The site on Cmr5, a type III-B CRISPR-associated protein from Bacillaceae, poses a mixed chemical problem: aliphatic and aromatic side chains on its helices lie among charged residues, beside an N-terminal loop with exposed backbone. A binder must cover the nonpolar surface while accommodating polar groups that would otherwise bond to water. All structures and outcomes here are computed, and no binding has been measured.

Target sequence: MKSLDAHYANIALQSIQELEKSDEAFKTSFGSLCHQFPSMVRLNGLRLTVAFYESKKENTAHARYLAGLKAALGVSISANDIPERGAEYRRMTEQALRASIWFKRYAEAILKCSPTSEPVREGDV

Starting 85-residue minibinder: MLKKEIREKLEKLLKEAEENKGADNLETKERLFRKFMLESAKMMNKIKKDEEFDFLIAIQGIIFDPEEISIEERIEKLKKLLENN

The predicted pose of the binder on its target:
């Protein structure tokens, strides 16, 4: 039986491989969302982050990201369906963060959508 | 069979990473890790056995660790993973 991480990784990889033939603007937008989602959840919480992504329905990258995350978690992640508080909310948040890291891993490796934060590491003069 | 191939790719990565020790080689080591991620992702659809899939996923989890552990710590974790499998 595959581990929880193996399940998340499989779904994340499939989602990103389906995007490889998309235009570059869409891939860049999706990759940026993959990098931003975990940080937004940590700063603002799962419910508000999902609500923000849902408010962007005109941008299909946001909708595509949520669809991929829903597939990985196996449950609805609409803001209205997320538990309001307590242990279940914390568990769902931890699962969403854990799954989102696999999206980030494959986005960086396959889409090359790492923001420009990397080059400064070599700034020693 | 695929587990052996995965092991060989990881051993090659670790050998190349060891040959590039030091802070001035950080960018090279990150490129090697990214290359491993890309190549191993292509293998994922071919893996039929759950234990082989979980082995690869454990490797990938160490290579791209969001907790920002050092590359040297990641190399040590990968070496331990090889010893235990």
């Amino acid at each position: 039986m595959k581990s929880l991480d193996a399940h998340y990784a499989n779904i994340a990889l499939q989602s990103i491989q389906e995007l490889e033939k998309s235009d570059e603007a869409f891939k860049t937008s999706f990759g940026s969302l993959c990098h931003q989602f975990p940080s937004m959840v940590r700063l603002n919480g799962l419910r508000l982050t999902v609500a923000f992504y849902e408010s962007k329905k005109e941008n299909t990258a946001h909708a595509r990201y949520l669809a991929g995350l829903k597939a990985a978690l196996g449950v609805s992640i609409s803001a209205n369906d997320i538990p309001e508080r307590g242990a279940e909310y914390r568990r769902m948040t931890e699962q969403a963060l854990r799954a989102s890291i696999w999206f980030k891993r494959y986005a960086e490796a396959i889409l090359k959508c790492s923001p420009t934060s990397e080059p400064v590491r070599e700034g020693d003069v | 069979m695929l587990k052996k191939e995965i092991r060989e790719k990881l051993e090659k990565l670790l050998k190349e990473a060891e040959e590039n020790k030091g802070a001035d080689n950080l960018e090279t080591k990150e490129r090697l890790f990214r290359k491993f991620m890309l190549e191993s992702a292509k293998m994922m659809n071919k893996i039929k056995k759950d234990e082989e899939f979980d082995f690869l996923i454990a490797i990938q989890g160490i290579i791209f660790d969001p907790e920002e552990i050092s590359i040297e710590e990641r190399i040590e974790k990968l070496k331990k993973l090889l010893e235990n499998n």

The binder meets the target mainly through its second and third helices. Each design is compared with the baseline, the best design so far, which is initially the starting sequence.

The binder variant with Leu38→Ile and Phe64→Leu looks, in prediction, like a far worse binder than the baseline. In the baseline, Leu38 on helix 2 touches target Ile110, while Phe64 on helix 3 lies against target Arg105 and Glu108 and hydrogen-bonds to Arg105 through its backbone. The variant cannot be placed reliably, so its contacts offer no explanation.

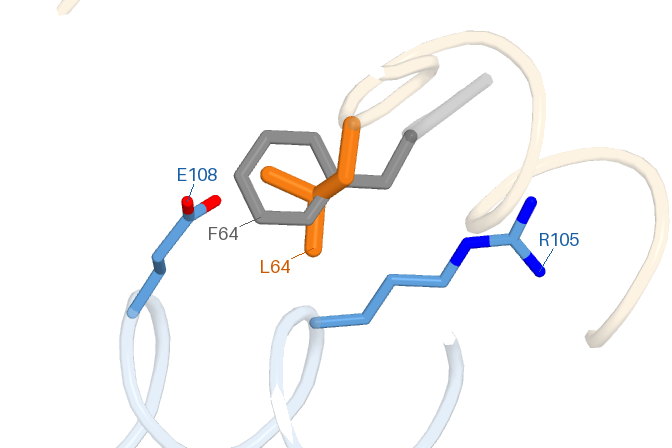
Phe64→Leu beside target Arg105 and Glu108, with the old side chain gray, the new one orange and target residues blue. Only one of the repeated predictions is pictured each time, with dashes for its possible hydrogen bonds; the text counts only contacts that most of the models share.

The Asp50→Phe and Gln60→Trp variant, set against the baseline, is a much weaker predicted binder. On helix 3, Asp50 hydrogen-bonds to the backbone of target Met1, and Gln60 lies against target Trp102 and Tyr106, hydrogen-bonding to the latter. No dependable pose emerges; the bulky rings plausibly sacrifice these bonds and crowd the interface.

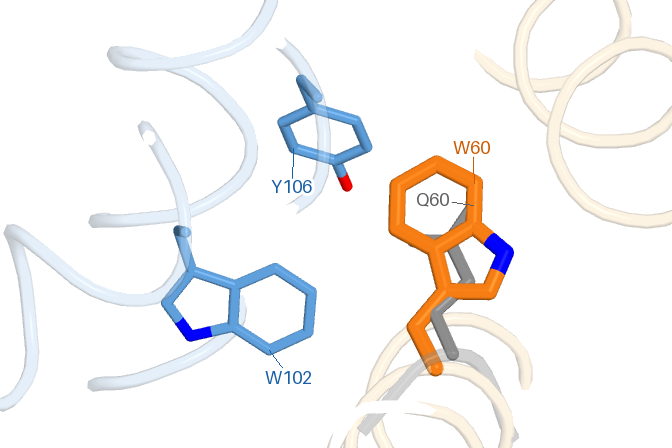
Gln60→Trp, overlaid on the earlier pose, with target Trp102 and Tyr106.

With Glu30→Leu and Ile71→Leu, predicted binding weakens. Neither position 30 on helix 2 nor position 71 on helix 4 contacts the target consistently before or after the change, so the contacts do not explain the loss.

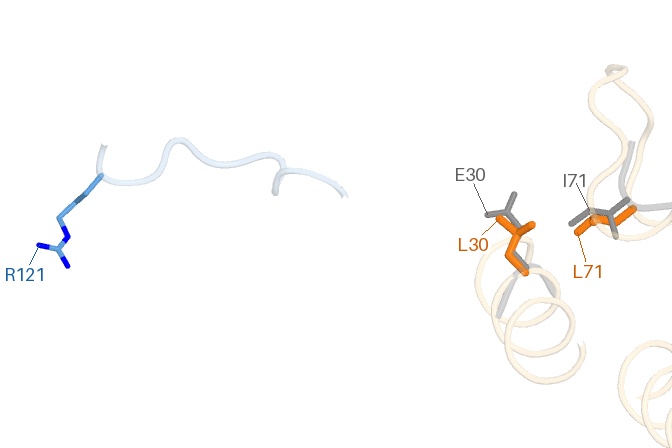
Glu30→Leu and Ile71→Leu, shown with target Arg121.

For Ile57→Phe with Phe64→Met, the computed verdict is strongly unfavorable. Ile57 on helix 3 sits among target Asp5, Ala6, Ala9 and Trp102, a space that may be too tight for a phenyl ring. Methionine also removes the flat face beside target Arg105, but without a reliable pose both explanations are inferences.

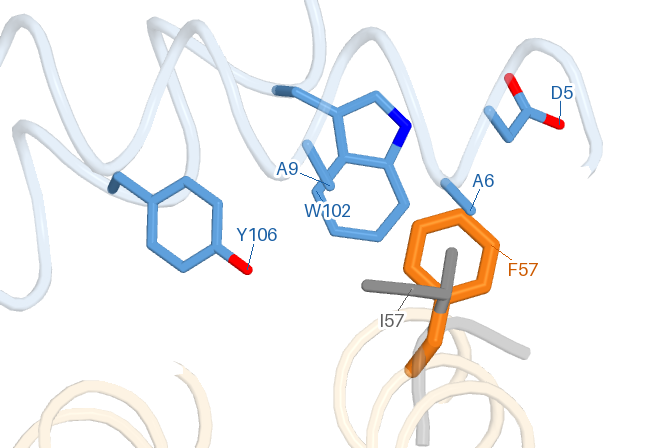
Ile57→Phe among target Asp5, Ala6, Ala9, Trp102 and Tyr106.

The Ile57→Ser and Phe64→Leu variant is modelled as a far worse binder than the baseline. Its position on the target is uncertain. Small, polar serine would probably leave the space between target Ala6, Ala9 and Trp102 underfilled, although the lost ring at position 64 may also contribute.

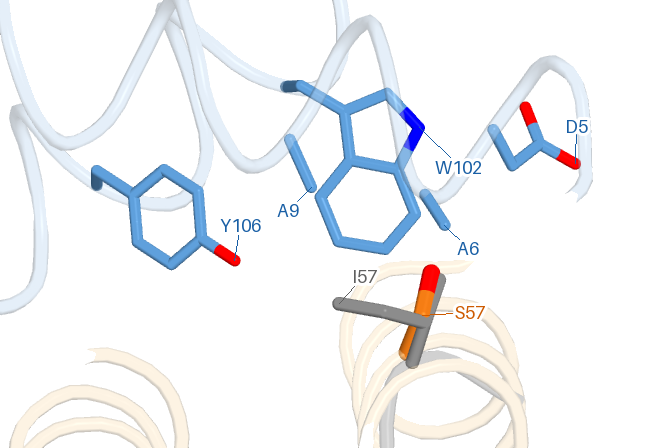
Ile57→Ser, overlaid on the earlier pose, near target Ala6, Ala9 and Trp102.

Set against the baseline, the Glu30→Arg and Ala41→Ile variant is a stronger predicted binder. On helix 2, Ala41 reaches only target Leu13, whereas isoleucine also reaches Tyr106 and Ile110. Arg30 forms a salt bridge with target Glu108 where glutamate had no lasting contact. Elsewhere, binder Arg34 gains a hydrogen bond to the backbone of target Ala109, and binder Met44 loses target Ala9. Fuller nonpolar burial and charge pairing may both help, and both changes enter the baseline.

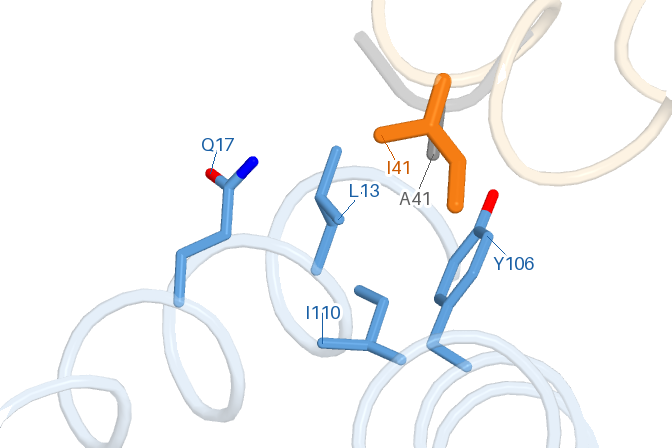
Ala41→Ile with target Leu13, Gln17, Tyr106 and Ile110.

With Phe53→Tyr and Gln60→Asp, predicted binding weakens sharply. Phe53 on helix 3 rests against target Lys2, Ala6 and Asn10, where an added hydroxyl may not fit. Aspartate is shorter than Gln60 and would bring a charge beside target Trp102 and Tyr106. No trustworthy complex is available to distinguish these possibilities.

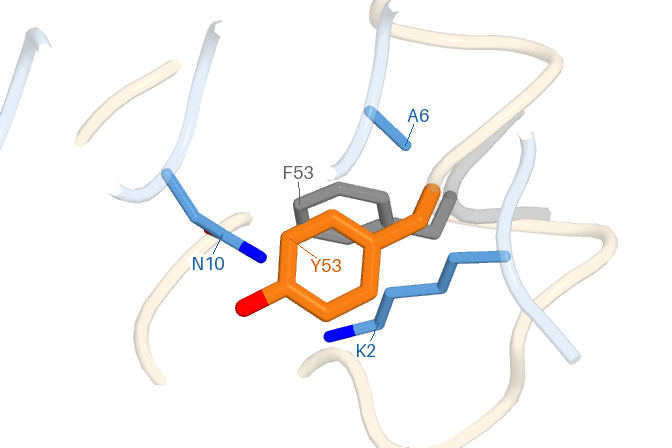
Phe53→Tyr, overlaid on the earlier pose, with target Lys2, Ala6 and Asn10.

For Ile41→Leu with Phe53→Glu, the predicted verdict is strongly unfavorable. The variant finds no well-defined placement. Leucine branches differently from Ile41 and may fit less well against target Leu13, Tyr106 and Ile110, while glutamate replaces the ring covering target Ala6 with a charge that is costly to bury.

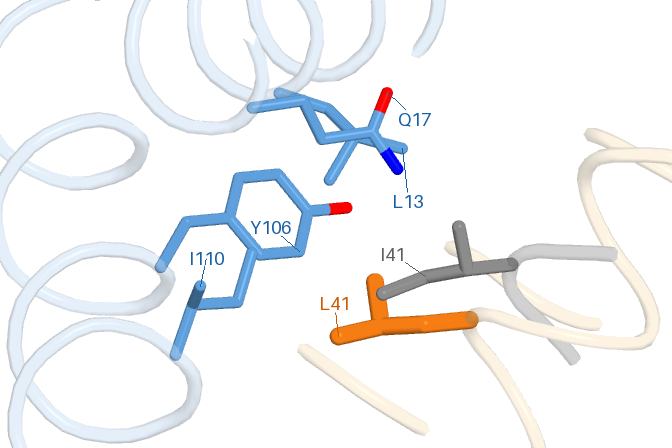
Ile41→Leu with target Leu13, Gln17, Tyr106 and Ile110.

The Met44→Leu and Gln60→Met variant looks far worse than the baseline in predicted binding. Met44 on helix 2 spans target Leu13 and Tyr106, a reach that leucine may lack. Methionine at position 60 keeps roughly the size of glutamine but lacks the amide suited to bonding with target Tyr106. The new contacts are unresolved.

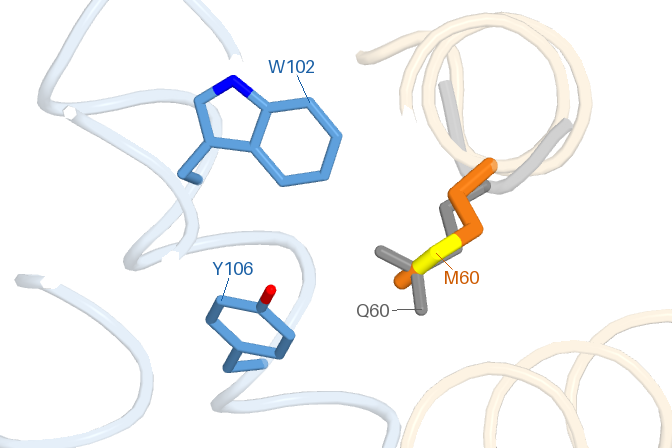
Gln60→Met beside target Trp102 and Tyr106.

The variant with Met37→Thr, Ile57→Leu and Phe64→Leu, set against the baseline, is a weaker predicted binder. On helix 2, Met37 touches target Tyr106, whereas threonine only grazes Ala109. Leu57 keeps target Asp5, Ala6 and Trp102 and adds Ala9. Leu64 still meets target Arg105 but loses the backbone hydrogen bond and the Glu108 contact. Binder Leu38, Met44 and Asp50 also lose target Ile110, Tyr106 and Lys2, respectively, suggesting a general loosening.

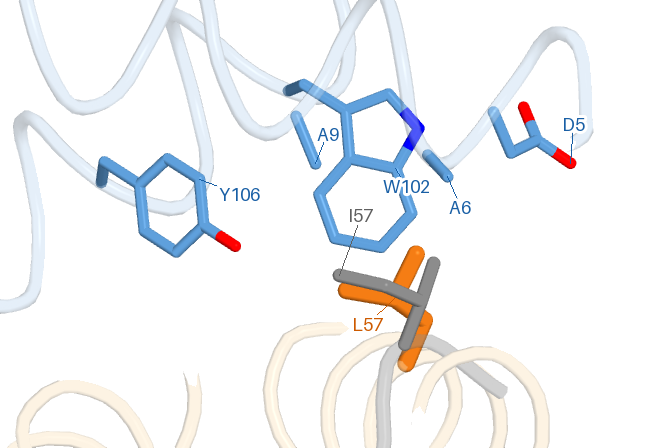
Ile57→Leu among target Asp5, Ala6, Ala9, Trp102 and Tyr106.

With Asp54→Asn, Gly61→Asn and Ile71→Val, predicted binding improves. On helix 3, Asp54 hydrogen-bonds only to target Ser3, whereas asparagine bonds to the backbone of Met1 and Ser3 and lies against Lys2. Gly61 offers a backbone bond to target Arg105; Asn61 bonds to Asp5 and Arg105 and touches Trp102. Amides both donate and accept hydrogen bonds, which may suit these mixed partners. Position 71 still has no steady contact.

The pose also shifts. Binder Asp50 gains a salt bridge and a backbone hydrogen bond with target Lys2, and binder Met44 regains target Ala9, while binder Arg34 and Leu38 lose target Ala109 and Ile110, respectively. All three changes are carried forward, with no single one shown to be responsible.

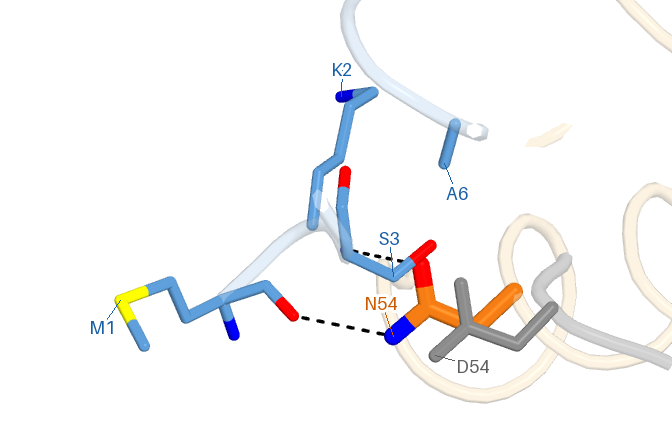
Asp54→Asn with target Met1, Lys2, Ser3 and Ala6.

For Met44→Trp with Ile57→Tyr, the computed verdict is strongly unfavorable. In the baseline, Met44 meets target Ala9, Leu13 and Tyr106, and Ile57 also borders Ala9. Two large rings probably overfill this stretch, though no reliable pose confirms it.

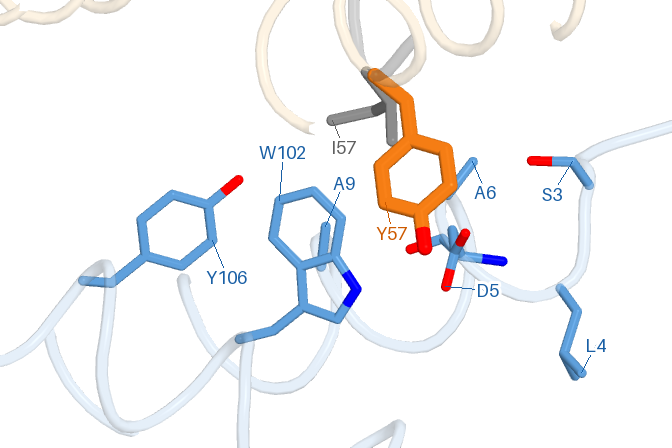
Ile57→Tyr, overlaid on the earlier pose, near target Asp5, Ala6, Ala9 and Trp102.

The Asn45→Ser and Asp50→Arg variant is expected to be a far worse binder than the baseline. Asn45 only brushes target Leu13 and Gln17, whereas Asp50 bonds to the target's N-terminal backbone and pairs with Lys2. The variant's placement is uncertain, but repulsion between arginine and that lysine is a plausible cause.

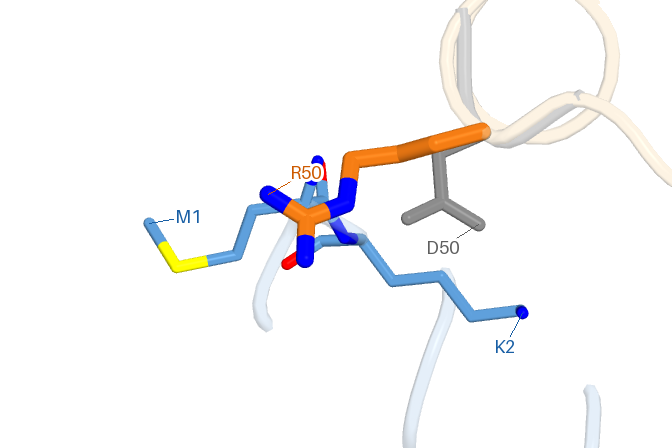
Asp50→Arg, overlaid on the earlier pose, with target Met1 and Lys2.

Set against the baseline, the variant with Leu38→Glu, Asn54→Leu and Phe64→Met is a much weaker predicted binder. It has no credible docked arrangement. Glutamate would put a charge where Leu38 touches target Ala109, leucine cannot reproduce the Asn54 side-chain bonds to the target backbone, and methionine removes the ring beside target Arg105. Any of these could contribute.

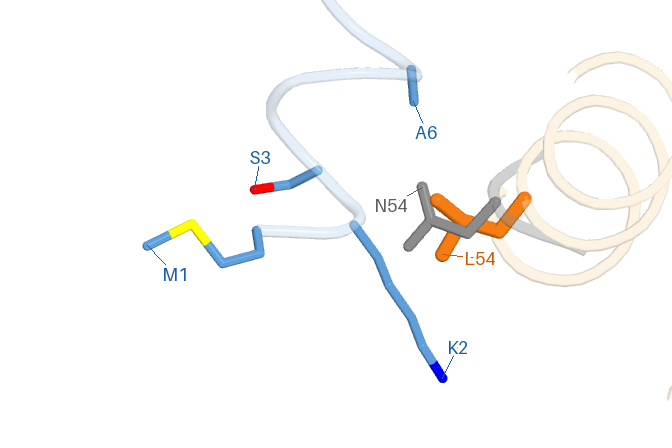
Asn54→Leu with target Met1, Lys2, Ser3 and Ala6.

With Leu38→Val, Phe53→Asp and Ile57→Met, predicted binding falls steeply. Phe53 and Ile57 together cover target Ala6, so a short acid and a flexible chain may disrupt one continuous patch. Valine may also fall short of target Ala109. The new contacts cannot be assigned.

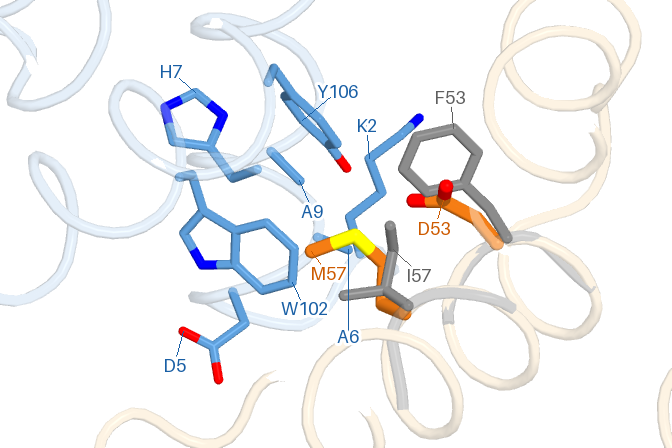
Ile57→Met and Phe53→Asp, overlaid on the earlier pose, near target Lys2, Ala6, Ala9 and Trp102.

For Asn45→Asp, Phe53→Tyr and Ile57→Asn, the predicted verdict is strongly unfavorable. No settled pose results. Asparagine is close to isoleucine in size but would bring a polar group against target Ala9 and Trp102. The hydroxyl at position 53 and the charge at peripheral position 45 may add to the cost.

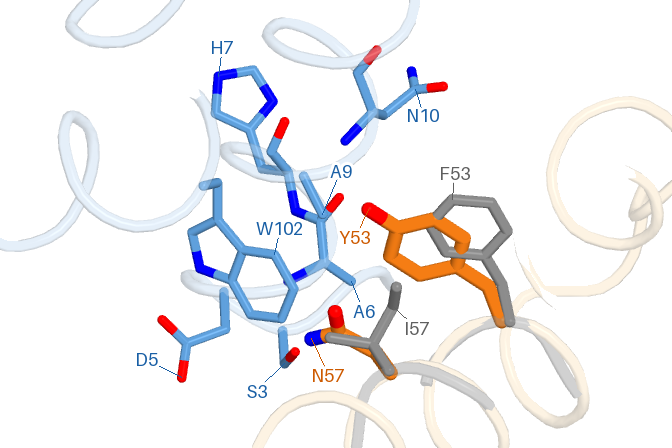
Ile57→Asn and Phe53→Tyr, overlaid on the earlier pose, near target Ala6, Ala9, Asn10 and Trp102.

The Met37→Lys and Asn45→Gln variant looks, in prediction, like a better binder than the baseline. Lys37 gives up methionine's contact with target Tyr106 and finds no steady partner, while Gln45 keeps only a faint contact with target Gln17. Binder Phe64 gains target Tyr106 but loses its backbone bond to Arg105, and binder Pro66 leaves target Ile101. These contacts do not clearly explain the gain. Both changes are kept.

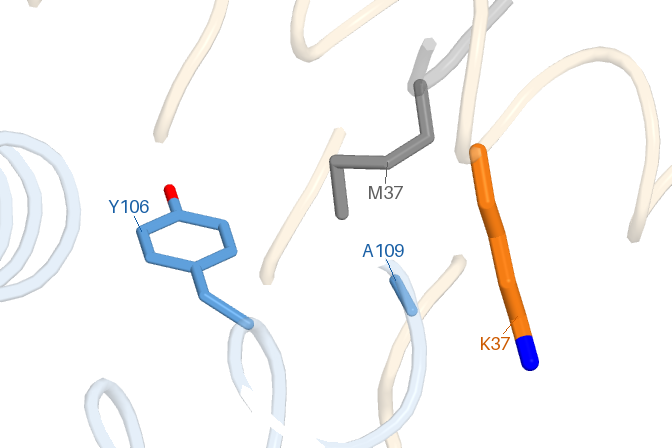
Met37→Lys with target Tyr106 and Ala109.

This design is the best overall and is predicted to bind far better than the start. It carries Glu30→Arg, Met37→Lys, Ala41→Ile, Asn45→Gln, Asp54→Asn, Gly61→Asn and Ile71→Val.

Final sequence: MLKKEIREKLEKLLKEAEENKGADNLETKRRLFRKFKLESIKMMQKIKKDEEFNFLIAIQNIIFDPEEISVEERIEKLKKLLENN

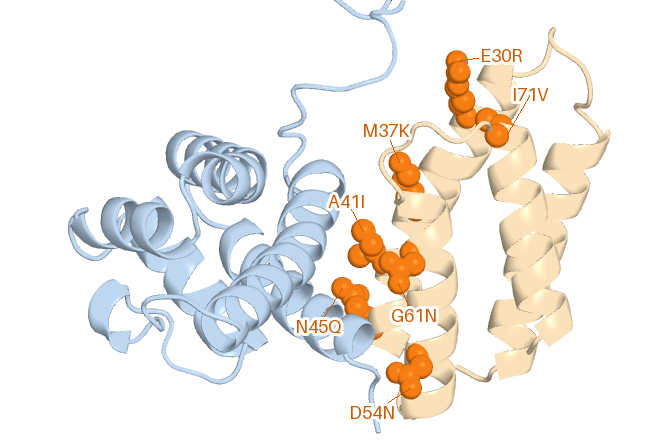
The final complex, with the target pale blue, the binder pale orange and side chains that differ from the start as orange spheres.

The predictions favor a closely fitted nonpolar center with hydrogen-bonding groups around it, although every design combines changes and preferences at single positions are therefore inferred. On binder helix 2, branched Ile41 and flexible Met44 cover target Leu13 and Tyr106, with Leu38 against target Ala109. On helix 3, Ile57 fills the space by target Ala6, Ala9 and Trp102, flanked by the rings of Phe53 over target Ala6 and Phe64 against target Arg105 and Tyr106.

The favored polar groups are an acid at binder position 50 for target Lys2, and amides at position 54 for the target's N-terminal backbone, at 60 for target Tyr106, and at 61 for target Asp5 and Arg105. Binder Arg30, Lys37, Gln45 and Val71 accompany improvements but are not among the main final contacts. The predictions disfavor designs that put large rings at positions 44, 57 or 60, small polar residues at 57, acids at 38, 53 or 60, or that remove the polar partners at 50, 54 or 60. Even conservative replacements of Phe53, Ile57 and Phe64 appear only in designs with weaker predicted binding.